A minibinder and its variants against a bacterial HicB-like antitoxin

The starting design was a 77-residue minibinder with three helices, two of which lay against the target, a bacterial protein containing a HicB-like antitoxin domain. Every structure and every rise or fall in binding described here was a computed prediction, unconfirmed by experiment.

Target sequence: MRYPVVLHKDIDSDFGIAAPDIPGCFSAGSTVDEAINNLREAIDCHLELLAEDGNLAPPASTVDLHISDPDYDNGIWAYVDIDVTPYLGKSEKVNVSLPALLIKQIDGLVSDGKAKSRSAYLAESAVINISTG

Starting binder sequence: SEEEEVAEQARKLLEALVEYLVEEDGMEEEEAEEYVEELGKVASKGLRIAVRQDPKMATRIALKHHGRKVRRRRAAR

The two are predicted to dock like this:
């Protein structure tokens, strides 16, 4: 799942970073790369806590939804890819029938590196639709 | 006011983090206060956003995340 993140930096300071879609999630780092890596860990911590409470990962938005919000003025935007499947419990093998065109499209995304696997894509898609309900 | 509430929630989060670092990670109180003070300065916008969204979850995440970071730095010695 791809979450937007926003960085803020004052003169002669480190980067502060937050994830608008992950309530309560913030971190910092001395470089952009470090701040992003630290926020990825903070998001993982949040998803672990949600899973302990029996809740799914929040749906991801886009930067477009936040660009006019004064809380994020002068922010530097990025996206982080988070694999949410570790927070869903153990995998179970199931047999399903899917339309061949959908399978082909999903496998193309996996081949392009845009999805980790067929199973991961399907699970993430379900999380998105359940979380937005 | 809303800004005063956000500032108070941010201060409470940082105080909880100091206590956590001292009690759970064995950090010296002055060292923990300096670490948390710098964090509050560099992350002030993100911290304010986080506590406005969900102050209890922001605290839980901060303790888990920053405690994990501190332990990792000490273990790398």
């Amino acid at each position: 799942m791809r979450y937007p993140v926003v960085l803020h930096k004052d003169i002669d300071s480190d980067f502060g970073i937050a994830a608008p879609d992950i309530p309560g999630c913030f971190s910092a780092g001395s470089t952009v790369d470090e701040a992003i890596n630290n926020l990825r860990e903070a998001i993982d911590c949040h998803l672990e806590l949600l899973a302990e409470d029996g809740n799914l990962a929040p749906p991801a938005s886009t930067v477009d939804l936040h660009i006019s919000d004064p809380d994020y003025d002068n922010g530097i935007w990025a996206y982080v890819d988070i694999d949410v499947t570790p927070y869903l419990g153990k995998s179970e093998k199931v047999n399903v029938s899917l339309p061949a065109l959908l399978i082909k499209q999903i496998d193309g995304l996996v081949s392009d590196g845009k999805a980790k696997s067929r199973s991961a894509y399907l699970a993430e898609s379900a999380v998105i639709n359940i979380s937005t309900g | 006011s809303e800004e005063e509430e956000v500032a108070e929630q941010a201060r409470k989060l940082l105080e909880a983090l100091v206590e956590y670092l001292v009690e759970e990670d064995g950090m010296e109180e002055e060292e923990a206060e300096e670490y948390v003070e710098e964090l509050g300065k560099v992350a002030s916008k993100g911290l304010r956003i986080a506590v406005r969204q969900d102050p209890k979850m922001a605290t839980r995440i901060a303790l888990k995340h920053h405690g994990r970071k501190v332990r990792r730095r000490r273990a790398a010695r």

The binder's second helix rested on the target's strands and neighbouring loops, while its third followed the target helix containing N38 to D53. All three converged on target F26, surrounding its ring with binder L13, A43, L47, A50 and A62. Further out, basic binder side chains paired with target E41, E48, D53 and D71. Each mutation was made in the binder, on the best design so far, called the template, and was judged against it.

The first design carried H65P in the third helix. The histidine had hydrogen-bonded to target S27 and the backbone of N38, and packed against N38, E41 and A42. Computed binding went down sharply, and the binder could not be placed with confidence. Proline cannot replace those hydrogen bonds and probably distorted the helix as well.

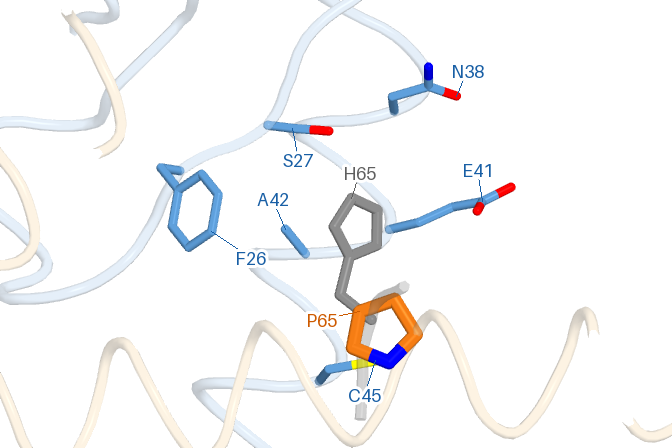
H65P near target S27, N38, E41 and A42, with the old side chain in gray, the new one in orange and target residues in blue. In every panel, a dashed line is a polar contact in that particular model; some don't hold up in repeat predictions, and the text doesn't count them.

A58D changed an alanine earlier in the same helix that sat against target G24. The modelled interface deteriorated severely, leaving no reliable bound arrangement. Glycine allows a very close approach, and there was likely neither room for aspartate nor enough water around its charge.

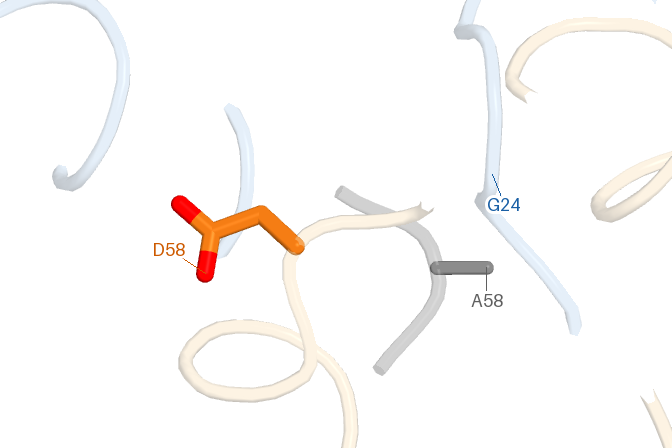
A58D beside target G24, with the variant laid onto the earlier design's pose.

In the first helix, L13N replaced a leucine that touched target F26. This design was inferior by the score. Asparagine made no lasting contact with the target, and packing shifted elsewhere. A small polar amide presumably covered the aromatic ring less well than leucine had.

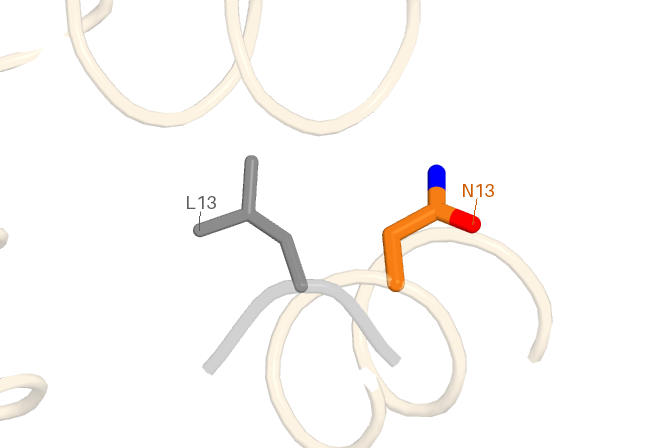
L13N, with the old binder laid onto the new pose and no target residue near enough to draw.

A62L enlarged another neighbour of target F26, this time in the third helix. Computed binding went down. Leucine still met the ring, but binder L13 no longer did, and binder R52 lost its salt bridge to target D71. Although other contacts formed, the added bulk seemed to crowd the group around F26.

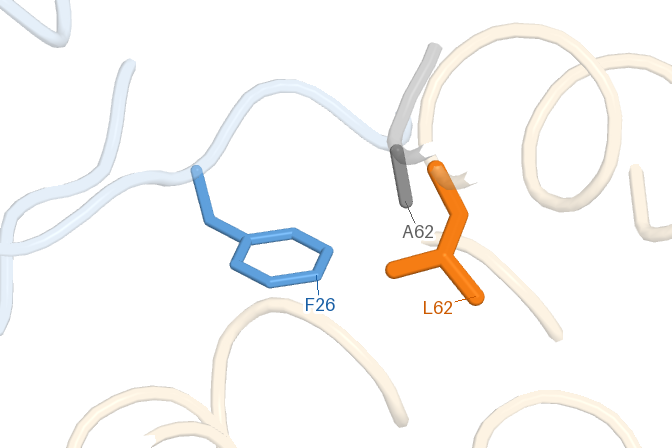
A62L next to target F26.

H65R put arginine in place of the histidine that bonded to target S27 and N38. The modelled interface deteriorated. Arginine kept both hydrogen bonds and added a salt bridge to target E41, so the contacts did not explain the result. Possibly a long, flexible side chain cost more to hold in place than a compact ring.

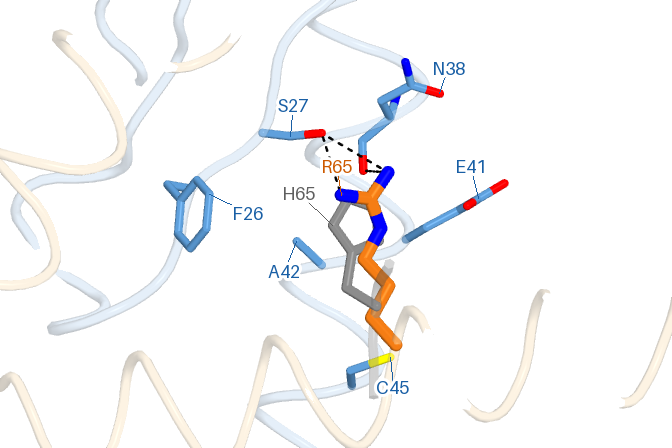
H65R among target S27, N38, E41, A42 and C45.

V42M altered a second-helix valine that packed against target D14 and shared a backbone hydrogen bond with target G16. Computed binding went up. Methionine preserved both contacts and reached target A28 and G29, while binder K64 gained a salt bridge to target E52. A longer side chain without valine's branch near the backbone probably suited both the helix and this surface. The V42M design became the template.

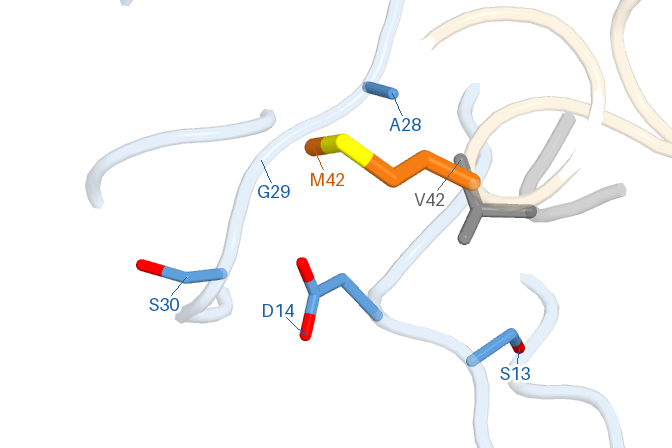
V42M with target S13, D14, A28, G29 and S30.

At the adjacent position, A43L replaced an alanine lying against target F26. By the score, the result was far inferior. Leucine touched target S27 and A28 as well as F26, but the backbone hydrogen bond between binder M42 and target G16 disappeared. The larger residue may have wedged the helix away from the strands, making more contacts at the price of a poorer fit.

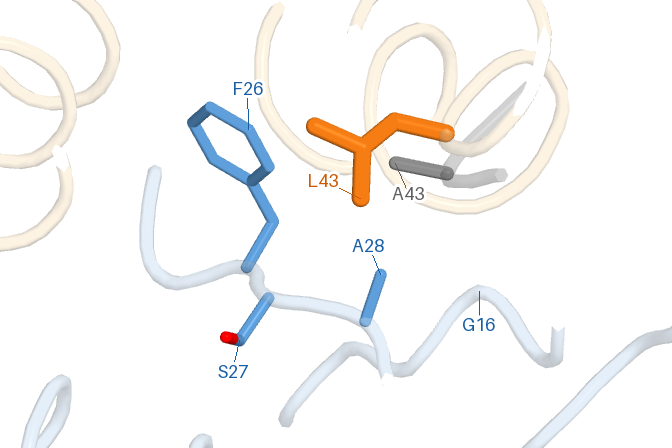
A43L near target G16, F26, S27 and A28.

I49W introduced a large aromatic group where a second-helix isoleucine rested on target A18 and Y72. Computed binding was essentially unchanged. Tryptophan additionally reached target V6, L7 and H8 and hydrogen-bonded to the backbone of D71, while binder R52 lost its salt bridge to that residue. Gains and losses may have cancelled, and the template kept isoleucine.

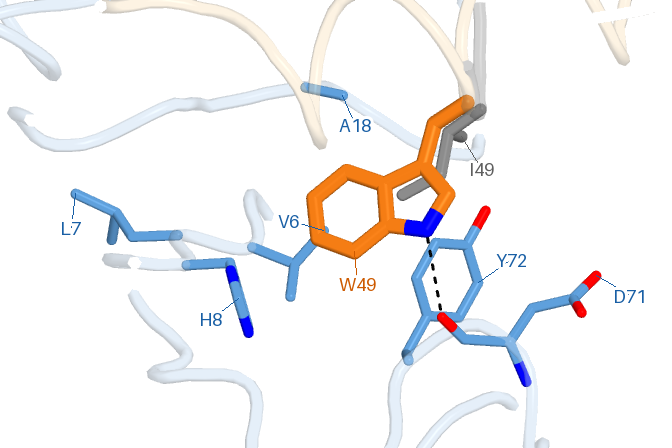
I49W among target V6, L7, H8, A18, D71 and Y72.

M42H exchanged the methionine that contacted target D14, A28 and G29. The design was about equal by the score. Histidine kept the backbone bond to target G16, packed against S13 and D14, and hydrogen-bonded to the D14 backbone. Reaching target A28 and G29 was apparently only one way for a longer side chain to serve here. Methionine stayed.

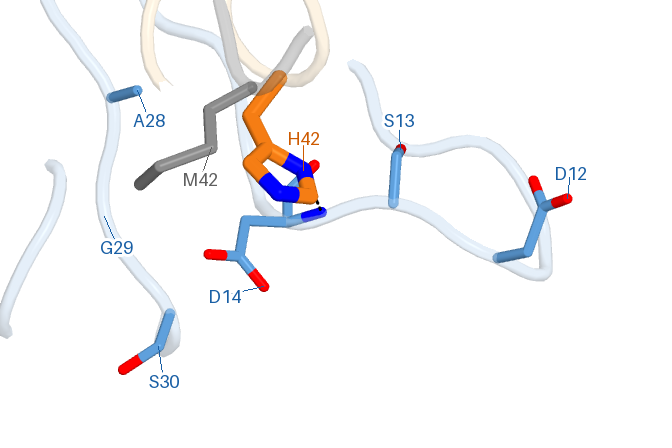
M42H with target S13, D14, A28 and G29.

L47S shortened a second-helix leucine that leaned on target F26. The modelled interface deteriorated greatly, and no dependable placement emerged. Serine likely left a polar gap in the hydrophobic cluster and may also have loosened the binder's own core.

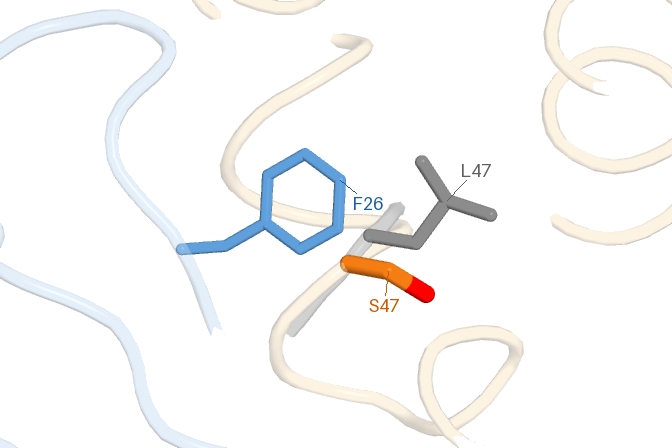
L47S beside target F26.

D54L lay in the loop between the second and third helices, where aspartate touched target P23. Computed binding dropped steeply, and the binder's position became uncertain. That contact alone hardly explained so large an effect. Aspartate often stabilizes turns and the starts of helices, so leucine may have upset the loop's shape.

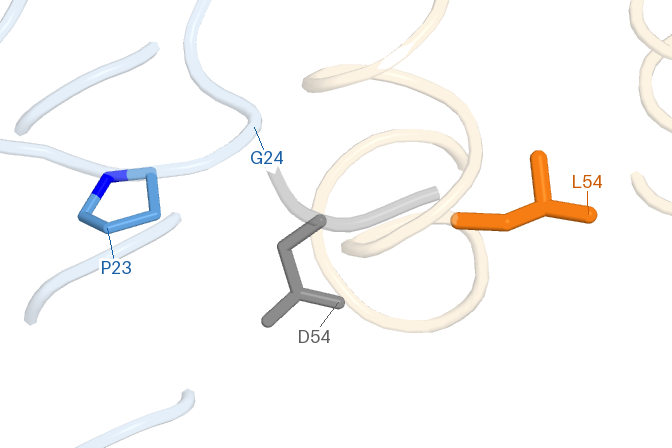
D54L near target P23 and G24, with the variant laid onto the earlier design's pose.

Toward the end of the third helix, R72K replaced an arginine that formed a salt bridge with target E41. The modelled interface held about level. Lysine only grazed E41, suggesting that this peripheral pairing contributed little. The mutation was not carried forward.

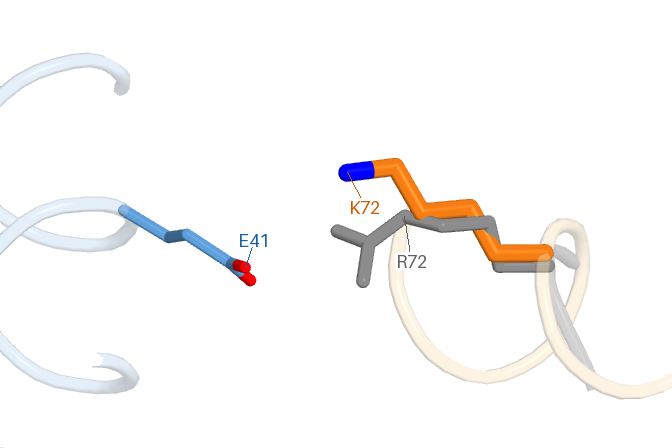
R72K opposite target E41.

H65S placed a small polar residue where histidine had bonded to target S27 and N38. The design proved inferior by the score. Serine made neither hydrogen bond and merely brushed target E41, A42 and C45. It was probably too short to link the target's strand and helix as histidine did.

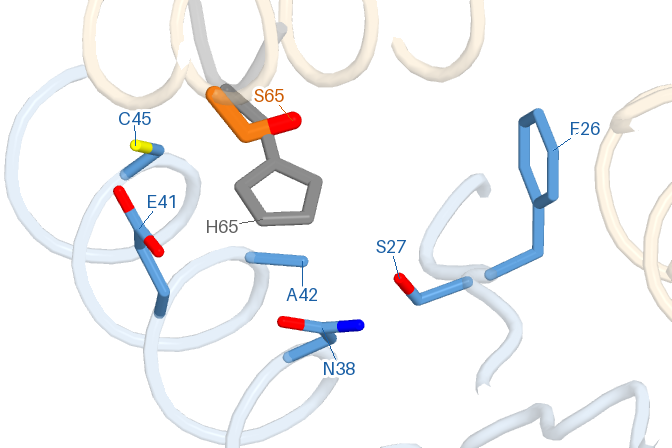
H65S near target S27, N38, E41, A42 and C45.

A58G removed the methyl group that met target G24. Computed binding went down by a wide margin, with no trustworthy model of the complex. Glycine likely sacrificed both packing and helix stability. Together with A58D, this pointed to a site closely matched to alanine.

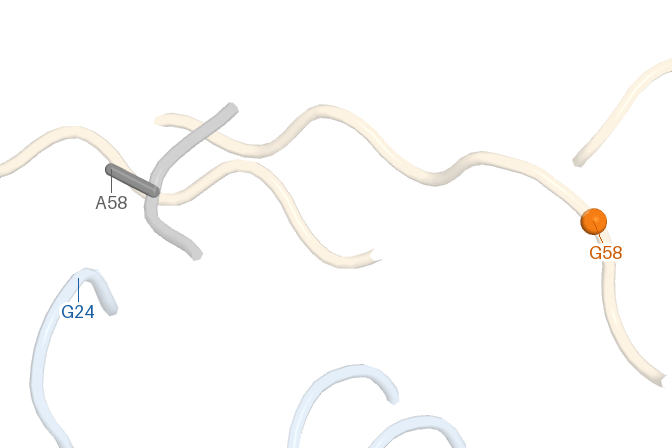
A58G beside target G24, with the variant laid onto the earlier design's pose.

K41R changed a second-helix lysine that had only a glancing contact with target S13. The modelled interface improved. Arginine hydrogen-bonded to the backbone of target D12 and formed a salt bridge with D14. Its broad guanidinium group seemed well suited to this acidic loop, and may have offset the repulsion between binder E38 and target D14. The template now carried K41R and V42M.

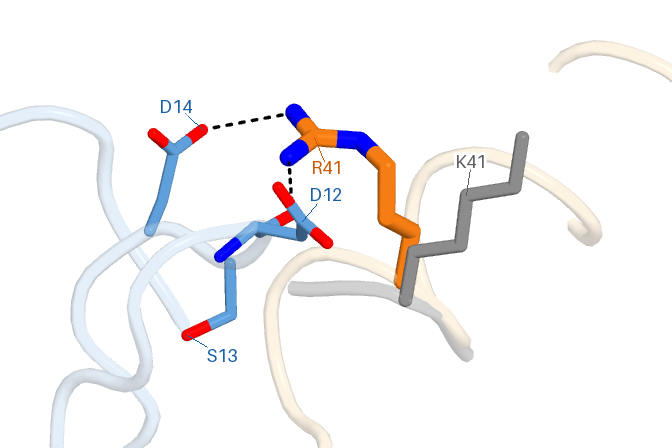
K41R alongside target D12, S13 and D14.

H65S was then made on this template, where the histidine still bonded to target S27 and N38. Computed binding fell heavily. Serine packed only against target C45, and the missing hydrogen bonds were again the likely cause. The contacts did not show why the penalty was larger in this background.

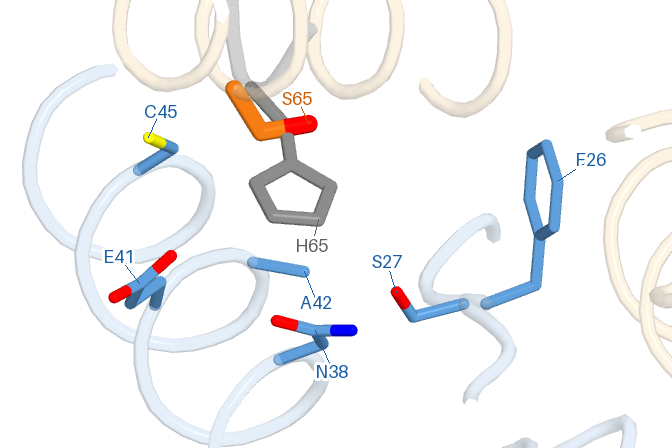
H65S with target S27, N38, E41, A42 and C45.

I61T substituted a smaller, more polar residue for a third-helix isoleucine that touched target G24, C25, A42 and H46. The design was superior by the score. Threonine retained only the contact with H46 but added a hydrogen bond to it. Binder M57 also reached target L50, and binder H65 and R68 met target C45, suggesting that the helices settled together more closely. I61T joined the template.

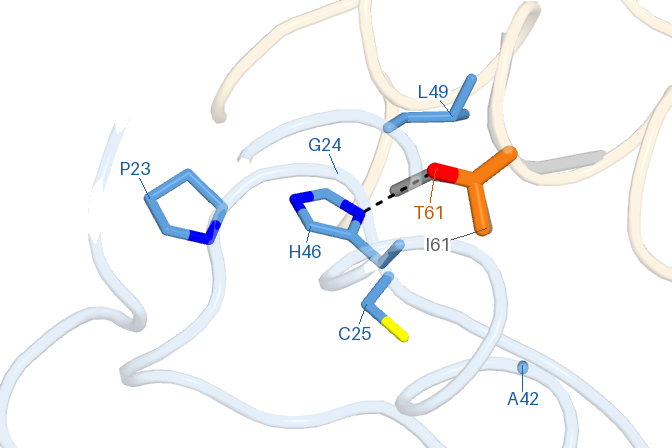
I61T among target G24, C25, A42, H46 and L49.

L13F set an aromatic ring in place of the first-helix leucine that contacted target F26. The modelled interface deteriorated markedly. Phenylalanine still touched F26, but binder R41 lost its bonds to target D12 and D14. The extra volume may have displaced the neighbouring helix. With L13N, this suggested that both size and hydrophobicity mattered here.

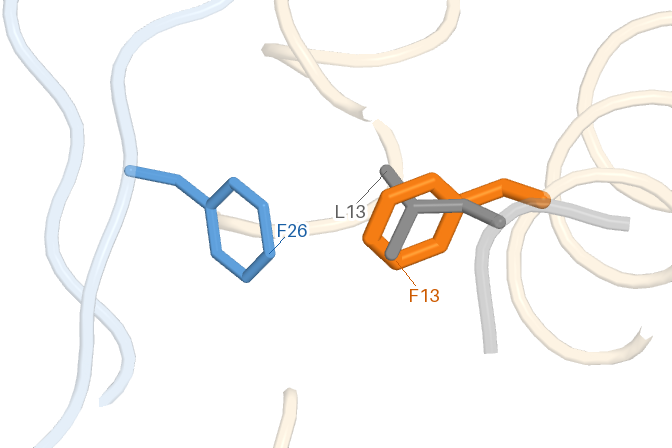
L13F next to target F26.

R68S shortened a third-helix arginine that packed against target C45 and paired with E48. Computed binding stayed about the same. Serine had no persistent target contact, and the bonds from binder M42 to target G16 and binder K64 to target E52 also lapsed. The arginine thus appeared dispensable, and the loss of those same bonds probably could not alone explain the A43L result. The template was retained.

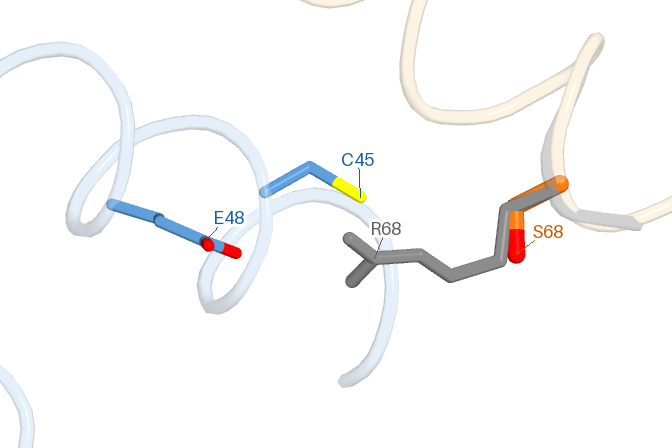
R68S near target C45 and E48.

The best design overall combined K41R, V42M and I61T. It was far superior to the starting design by the score, and its interface was predicted with confidence.

Final binder sequence: SEEEEVAEQARKLLEALVEYLVEEDGMEEEEAEEYVEELGRMASKGLRIAVRQDPKMATRTALKHHGRKVRRRRAAR

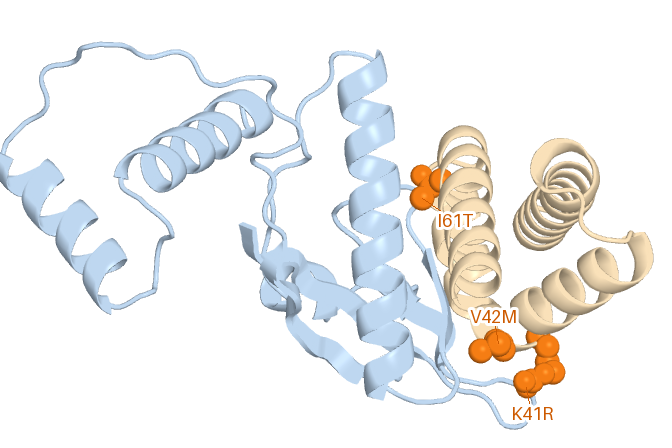
The whole final complex, with the target in pale blue, the binder in pale orange and the side chains that differ from the start as orange spheres.

Taken together, the predictions favored a closely fitted hydrophobic cluster around target F26 and G24, with leucine at binder positions 13 and 47 and alanine at 43, 58 and 62. Against the target helix they preferred histidine at binder position 65, bridging target S27 and N38, and threonine at 61, bonding to target H46. Beside the acidic loop containing target D14, they favored arginine at binder position 41 and methionine or histidine at 42. Binder positions 49, 68 and 72 tolerated the substitutions tried.

The changes to avoid, according to the models, were added bulk or polarity around target F26, a charge or a glycine facing target G24, leucine in place of the binder's loop aspartate D54, and any of the tested replacements for binder H65. Predicted binding to this target depended more on side chains that fitted their sites than on simply adding contacts.